Designing a nanobody against a PadR family regulator

A protein surface that mixes charged and greasy side chains poses a chemical problem: a binder must cover the nonpolar parts without burying a charge that has no partner. The helices and loops at this site, on a PadR family transcriptional regulator from Faecalibaculum rodentium, form just such a surface. Nothing here is measured in a laboratory; every structure and every effect is a computed prediction.

The target sequence is: MYENDLPLTESMFYILLALHEPRHGYAITQAVEQMTCSRVKLGAGTLYGALKTMQKKGWIEPCGEAPGSRGKKEYRLTREGSEVFEAETERMKEALKNAERVL

The starting nanobody, numbered sequentially along its chain, is: QVQLQESGGGLVQPGGSLRLSCAASGRTEDIISGSWFRQAPGKEREFVAVALVKVDIPFYADSVQGRFTVSRDDAKNTVYLQMNSLKPEDTAVYYCAINGPESEHTLKSYWGQGTQVTVSS

Computed backbone of the complex, before any changes:
Amino acid sequence: MYENDLPLTESMFYILLALHEPRHGYAITQAVEQMTCSRVKLGAGTLYGALKTMQKKGWIEPCGEAPGSRGKKEYRLTREGSEVFEAETERMKEALKNAERVL
Amino acid sequence: QVQLQESGGGLVQPGGSLRLSCAASGRTEDIISGSWFRQAPGKEREFVAVALVKVDIPFYADSVQGRFTVSRDDAKNTVYLQMNSLKPEDTAVYYCAINGPESEHTLKSYWGQGTQVTVSS
Repeated sequence: MYENDLPLTESMFYILLALHEPRHGYAITQAVEQMTCSRVKLGAGTLYGALKTMQKKGWIEPCGEAPGSRGKKEYRLTREGSEVFEAETERMKEALKNAERVL
Repeated sequence: QVQLQESGGGLVQPGGSLRLSCAASGRTEDIISGSWFRQAPGKEREFVAVALVKVDIPFYADSVQGRFTVSRDDAKNTVYLQMNSLKPEDTAVYYCAINGPESEHTLKSYWGQGTQVTVSS
């Protein structure tokens, strides 16, 4: 149950979405820009602040994976991170369903 | 604890199409995403596409956007990659990866053995 953690900020939502594949910080920024057609551009301060917060909450963790990472610090979702992301998507689906009632 | 079987690779002419499949077995209940990567000889493995289990929002590498489509069949625990308008530069070993549970708090990437795709006249 993640009711006290919702709603996520828009930055946190898209970072968690992008981390459904493990990624280093710059790659997270690139994925978020692609997903949002450059509407959401994460500056370094915003990115680092969100990563620190989500790591403290136990939603993401650092990982050292796979050839080709070149020693760059990557992040991945934890199980809790995937669960909070799903809870946010359900919250948004409910909001959209209710909004459609006035159309 | 998750076993993956890729299939569907082969030799095709430029402009042709192939459909790759990645069937997952074992502990599949909590899979969160299925993805495709590729690796050409002498190059680093690169991301191609990902399908999320609970959210119908696929992502693609820029180089394949508009030509490739990733999809899932949840009843079969299978991830597909439809590859259209194939180019010689798409030649690579294609790997399926599944992200799912390792422990109560951790997730892990599980990898297939790869399937060769060759685009050549």

Each mutant is made from the running best, initially this starting design, and is compared with it. Substitutions are always in the binder.

We begin with Lys108 to Tyr in CDR3, where the lysine only grazes target Arg76. When this substitution is introduced, predicted binding declines. The model cannot place the mutant reliably, and so slight an original contact does not explain the loss.

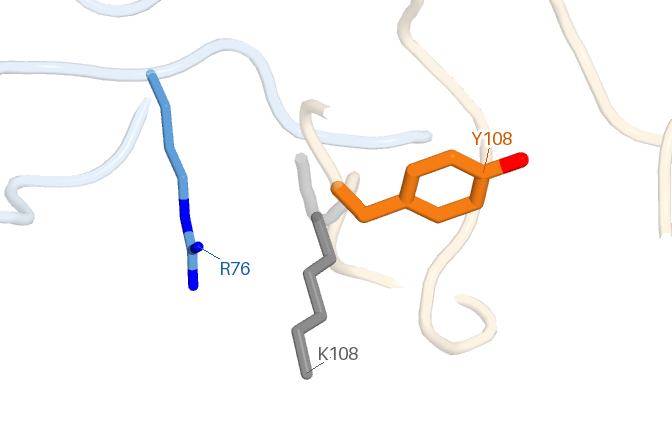
Lys108 to Tyr near target Arg76, with the old side chain gray, the new one orange and target residues blue. The close-ups each come from a single predicted structure, whose polar contacts are dashed; the discussion ignores those that don't recur across predictions.

Ser103 to Thr alters a CDR3 residue that brushes target Arg79. The variant is predicted to be about as able to bind as before. Threonine brushes Arg79 too, suggesting that its extra methyl group finds little to do. The starting design remains the running best.

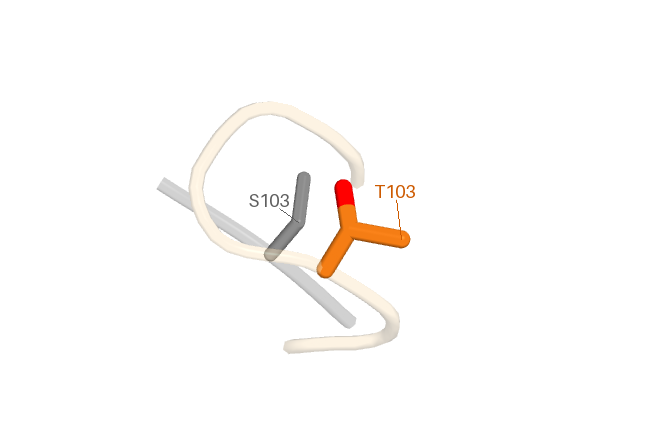
Ser103 to Thr, with no target residue close enough to be drawn.

The next mutant combines Ser33 to Arg and Ser35 to Leu in CDR1 with Leu107 to Tyr in CDR3. Ser33 hydrogen-bonds to the backbone of target His20, and Ser35 to target Glu21. Leu107 lies against target Leu77, Thr78 and Arg79, its backbone bonded to Arg76. Together the changes decrease predicted affinity, and no dependable complex emerges. Lost serine hydroxyls or added bulk could be responsible.

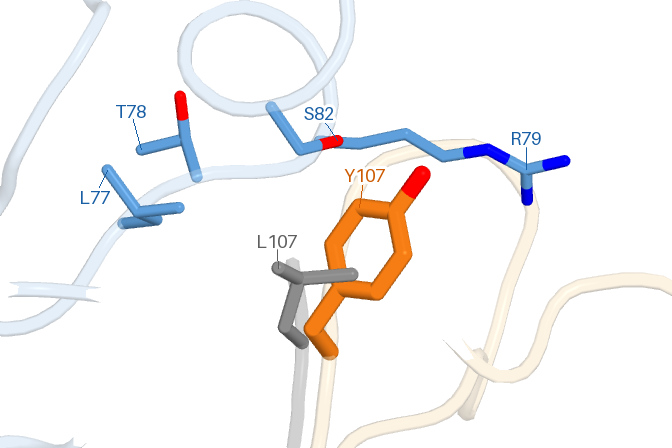
Leu107 to Tyr beside target Leu77, Thr78, Arg79 and Ser82.

Val50 to Leu lengthens a CDR2 side chain that rests on target Glu21. The predicted outcome is a gain in binding. The binder shifts, and Leu50 meets target His20, whose ring probably suits a hydrocarbon better than a carboxylate does. Binder Arg45 forms a salt bridge with Glu21, Phe47 reaches target Met35, and Leu52 moves from His20 to target Phe85, although Ser33 and Ser35 lose their hydrogen bonds. This mutant becomes the running best.

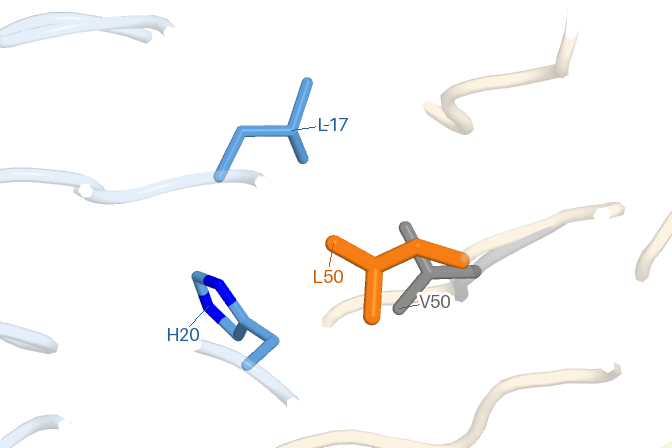
Val50 to Leu with target Leu17 and His20.

Leu52 to Glu replaces the CDR2 residue now lying against target Phe85. It makes predicted binding much weaker, leaving no trustworthy arrangement of the two proteins. A carboxylate pressed against a phenyl ring would probably give up water without gaining a partner.

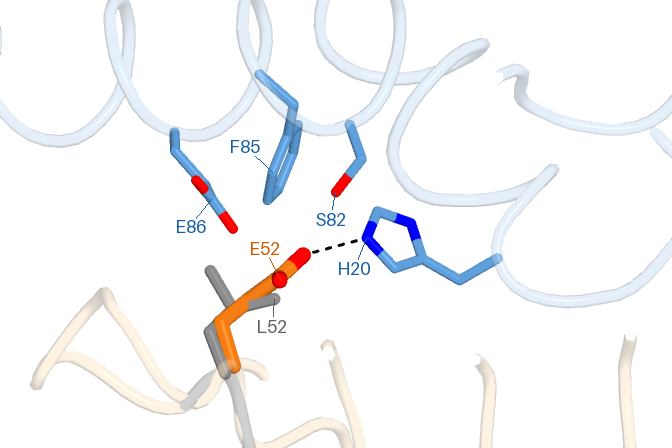
Leu52 to Glu among target His20, Ser82, Phe85 and Glu86.

Now consider Val55 to Ala and Ile57 to Asp in CDR2, with His105 to Leu in CDR3. Val55 touches target Glu86, Thr89 and Glu90, and Ile57 touches Thr89 and Lys93. His105 lies against target Glu80 and hydrogen-bonds to it, while pairing backbone to backbone with Arg79. When these substitutions enter the running best, predicted binding declines sharply and the binder's position becomes uncertain. Reduced nonpolar contact in CDR2 and the missing histidine hydrogen bond are both plausible causes.

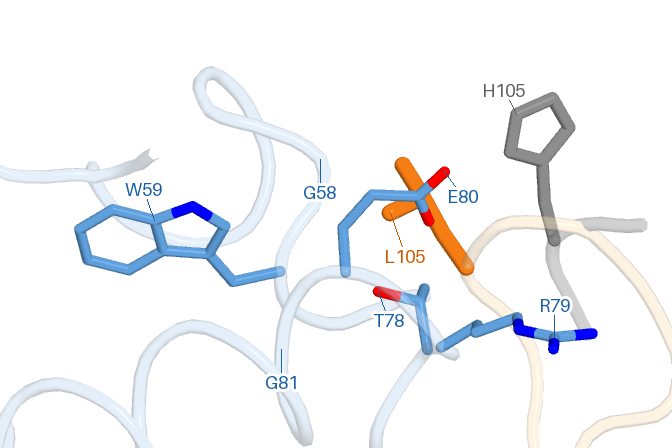
His105 to Leu near target Thr78, Arg79 and Glu80.

Leu107 to Trp enlarges the side chain nestled against target Leu77, Thr78 and Arg79. This variant is thought to be far less able to bind, and it has no convincing modelled fit. Since it is a single substitution, the loss belongs to this position, where an indole may simply be too large.

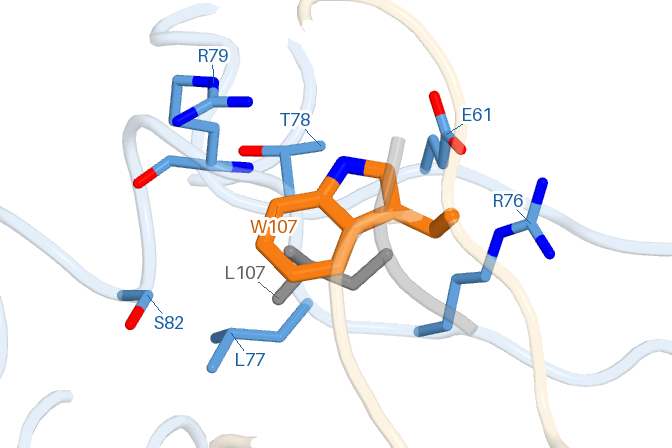
Leu107 to Trp with target Arg76, Leu77, Thr78 and Arg79.

Leu50 to Thr puts a short polar residue in place of the leucine on target His20. The change decreases the binder's predicted affinity. Thr50 only skims target Glu21, and the binder shifts again: Ser33 and Ser35 regain their hydrogen bonds and Leu52 returns to His20, but the Arg45 salt bridge and the new contacts with Met35 and Phe85 disappear. Threonine, shaped like valine, seems too short to reach His20. Leucine stays.

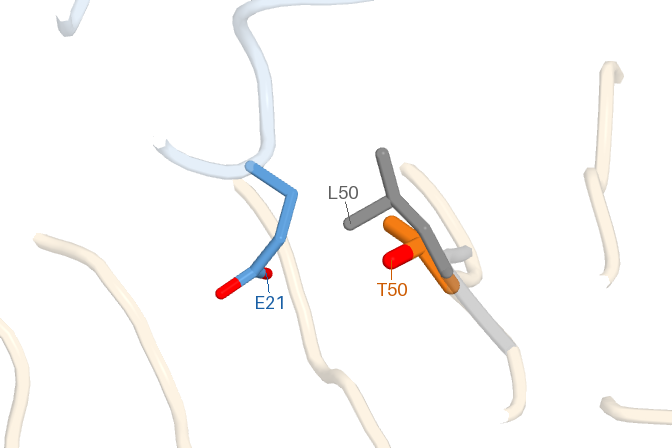
Leu50 to Thr near target Glu21.

Another mutant joins Val55 to His, Ser103 to Asp and His105 to Asp. The valine sits against target Glu86, Thr89 and Glu90, the serine grazes Arg79, and the histidine bonds to Arg79 and Glu80. The computed outcome is a large loss of binding, with no settled placement. Asp105 could be repelled by Glu80, though its effect cannot be separated from the others.

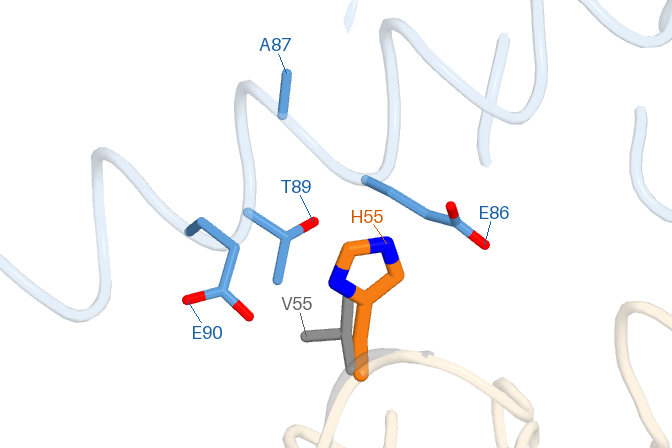
Val55 to His beside target Glu86, Thr89 and Glu90.

Asn99 to Ser, Thr106 to Lys and Leu107 to Gln all fall in CDR3. Asn99 hydrogen-bonds to the backbone of target His20, Thr106 lightly touches Glu61 and Arg76, and Leu107 covers Leu77 through Arg79. The combination makes predicted binding much weaker, and the model finds no reliable complex. Polar glutamine may fit the leucine's place poorly, but either of the other changes could contribute.

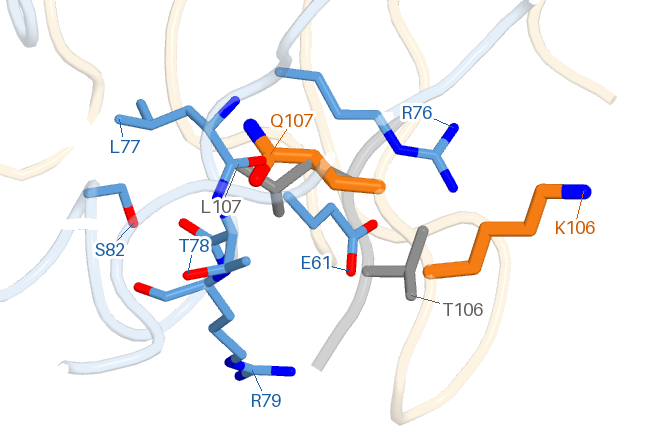
Leu107 to Gln and Thr106 to Lys near target Glu61, Arg76, Leu77, Thr78 and Arg79.

Next come Leu50 to Pro and Asp56 to His in CDR2, with Ser109 to Glu in CDR3. Leu50 rests on target His20, whereas Asp56 only brushes Lys93, and Ser109 His20 and Pro22. When these are introduced, predicted binding falls steeply and the docking becomes uncertain. Proline lacks leucine's reach and may distort the strand, although this mutant does not isolate it.

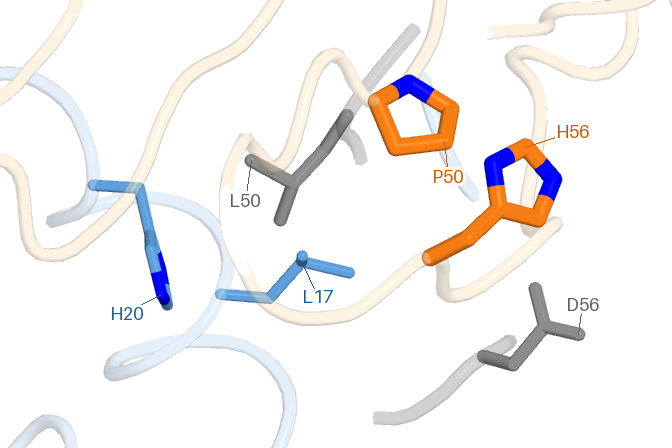
Leu50 to Pro and Asp56 to His, with target Leu17 and His20.

Pro58 to Thr and Phe59 to Trp in CDR2 accompany Ser103 to Gly in CDR3. Pro58 has no lasting target contact, Phe59 lies against target Phe13, Leu17, Phe85 and Thr89, and Ser103 grazes Arg79. This variant is predicted to be better able to bind. The binder shifts, with Trp59 settling against target Ala31, Gln34 and Met35 and the Gly103 backbone hydrogen-bonding to Arg79. Thr58 still makes no steady contact. Binder Ser35 and Phe47 engage Glu21 and Leu52 regains His20, while the Arg45 salt bridge, the Phe47 contact with Met35 and the Ile57 contact with Thr89 go. The broad indole and the flexible glycine may both help, but neither can be credited alone. All three substitutions pass into the running best.

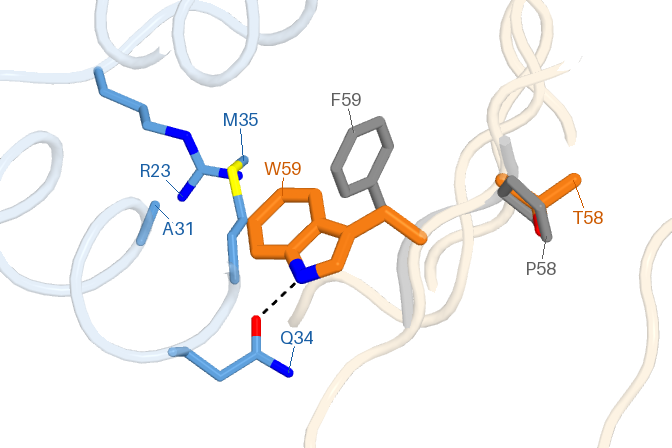
Phe59 to Trp and Pro58 to Thr, with target Arg23, Ala31, Gln34 and Met35.

Ser33 to Val in CDR1 is paired with Pro101 to Glu and Thr106 to Ser in CDR3. Pro101 leans on target Arg79, while Ser33 is in marginal contact with His20, and Thr106 with Glu61 and Arg76. These changes greatly decrease predicted affinity, leaving no dependable structure. A glutamate near arginine looks attractive, but proline may be needed to shape the loop, and the other substitutions cloud the cause.

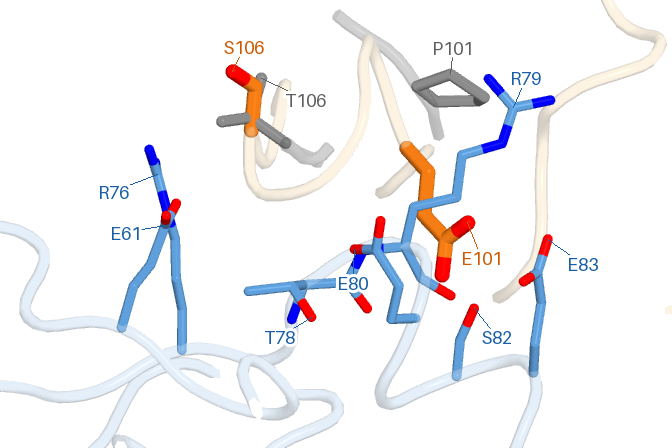
Pro101 to Glu and Thr106 to Ser near target Glu61, Arg76, Arg79 and Glu80.

Leu52 to Ile moves the branch point of a side chain touching target His20 and Phe85. The predicted outcome is a gain in binding. Ile52 touches the same rings, and binder Leu107 recovers a backbone hydrogen bond to target Arg76. Unlike glutamate, isoleucine keeps the position nonpolar, and its shape may seat the binder better, though the local contacts do not show how. This mutant is the new running best.

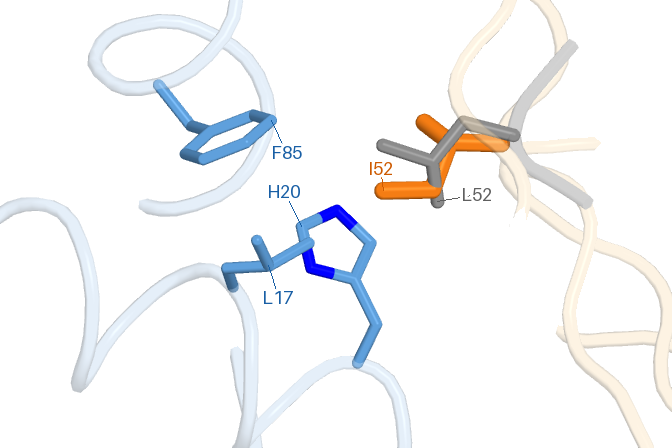
Leu52 to Ile with target Leu17, His20 and Phe85.

Asn99 to Leu removes the amide that hydrogen-bonds to the backbone of target His20. It makes predicted binding no different to speak of. Leu99 lies against His20 instead, while Phe47 loses contact with Glu21 and Leu107 its bond to Arg76. The new nonpolar contact may roughly offset these losses. Asparagine is retained.

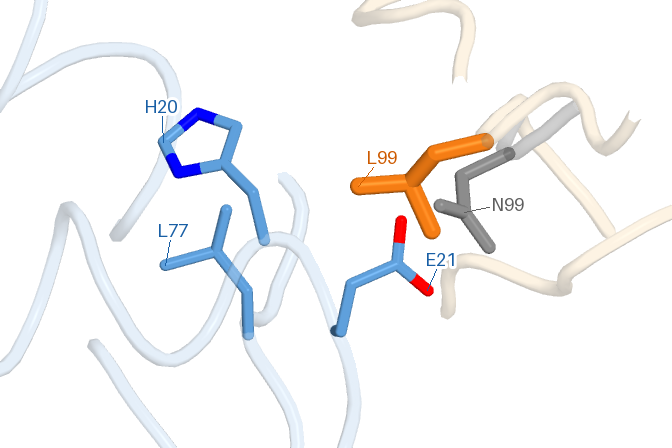
Asn99 to Leu among target His20, Glu21 and Leu77.

Leu50 to Val restores the original residue in place of the leucine on target His20. When it is introduced into the running best, predicted binding declines. Val50 only grazes target Glu21, and Ile52 loses Phe85, although Ser109 gains a hydrogen bond to target Arg76. As with threonine, the shorter side chain appears unable to reach His20, so leucine is kept.

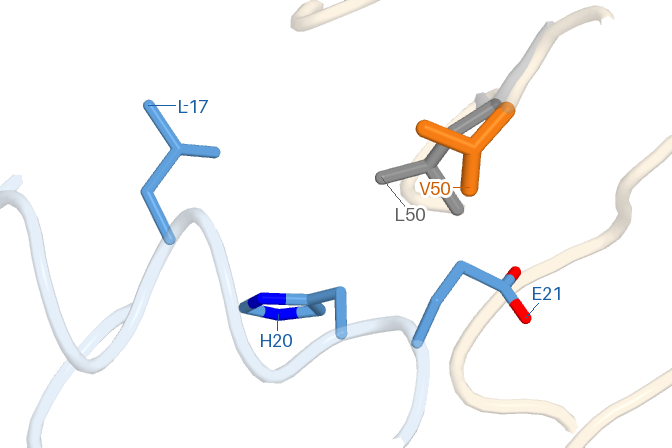
Leu50 to Val with target Leu17, His20 and Glu21.

The best design overall carries Val50 to Leu, Leu52 to Ile, Pro58 to Thr, Phe59 to Trp and Ser103 to Gly. It is predicted to bind far better than the start, with moderate confidence in the modelled interface.

Its sequence is: QVQLQESGGGLVQPGGSLRLSCAASGRTEDIISGSWFRQAPGKEREFVALAIVKVDITWYADSVQGRFTVSRDDAKNTVYLQMNSLKPEDTAVYYCAINGPEGEHTLKSYWGQGTQVTVSS

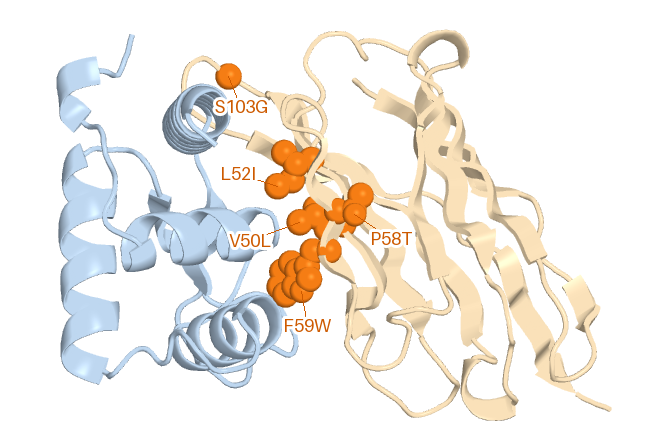
The final complex, with the target pale blue, the binder pale orange and side chains that differ from the start as orange spheres.

For this target, the predictions favor nonpolar CDR2 side chains against His20 and Phe85: a leucine at binder position 50, long enough to reach the histidine, and an isoleucine at 52, touching both rings. Val55 and Ile57 extend the cover over Phe85. Trp59 spans target Arg23, Ala31, Gln34 and Met35 and hydrogen-bonds to Gln34, though its benefit is seen only together with Thr58 and Gly103.

Polar partners surround this patch in the model, with binder Ser35 bonding to Glu21, and Asp62 and the Tyr60 backbone to Gln34. CDR3 follows target Arg76 through Glu80, using Pro101, the His105 and Leu107 side chains, and backbone hydrogen bonds from positions 103, 105 and 107. Position 99 accepts either asparagine or leucine.

The predictions argue against short side chains at 50, a negative charge at 52, tryptophan at 107 and tyrosine at 108. Replacing Val55, Pro101 or His105 also looks risky, but that evidence comes only from combined substitutions.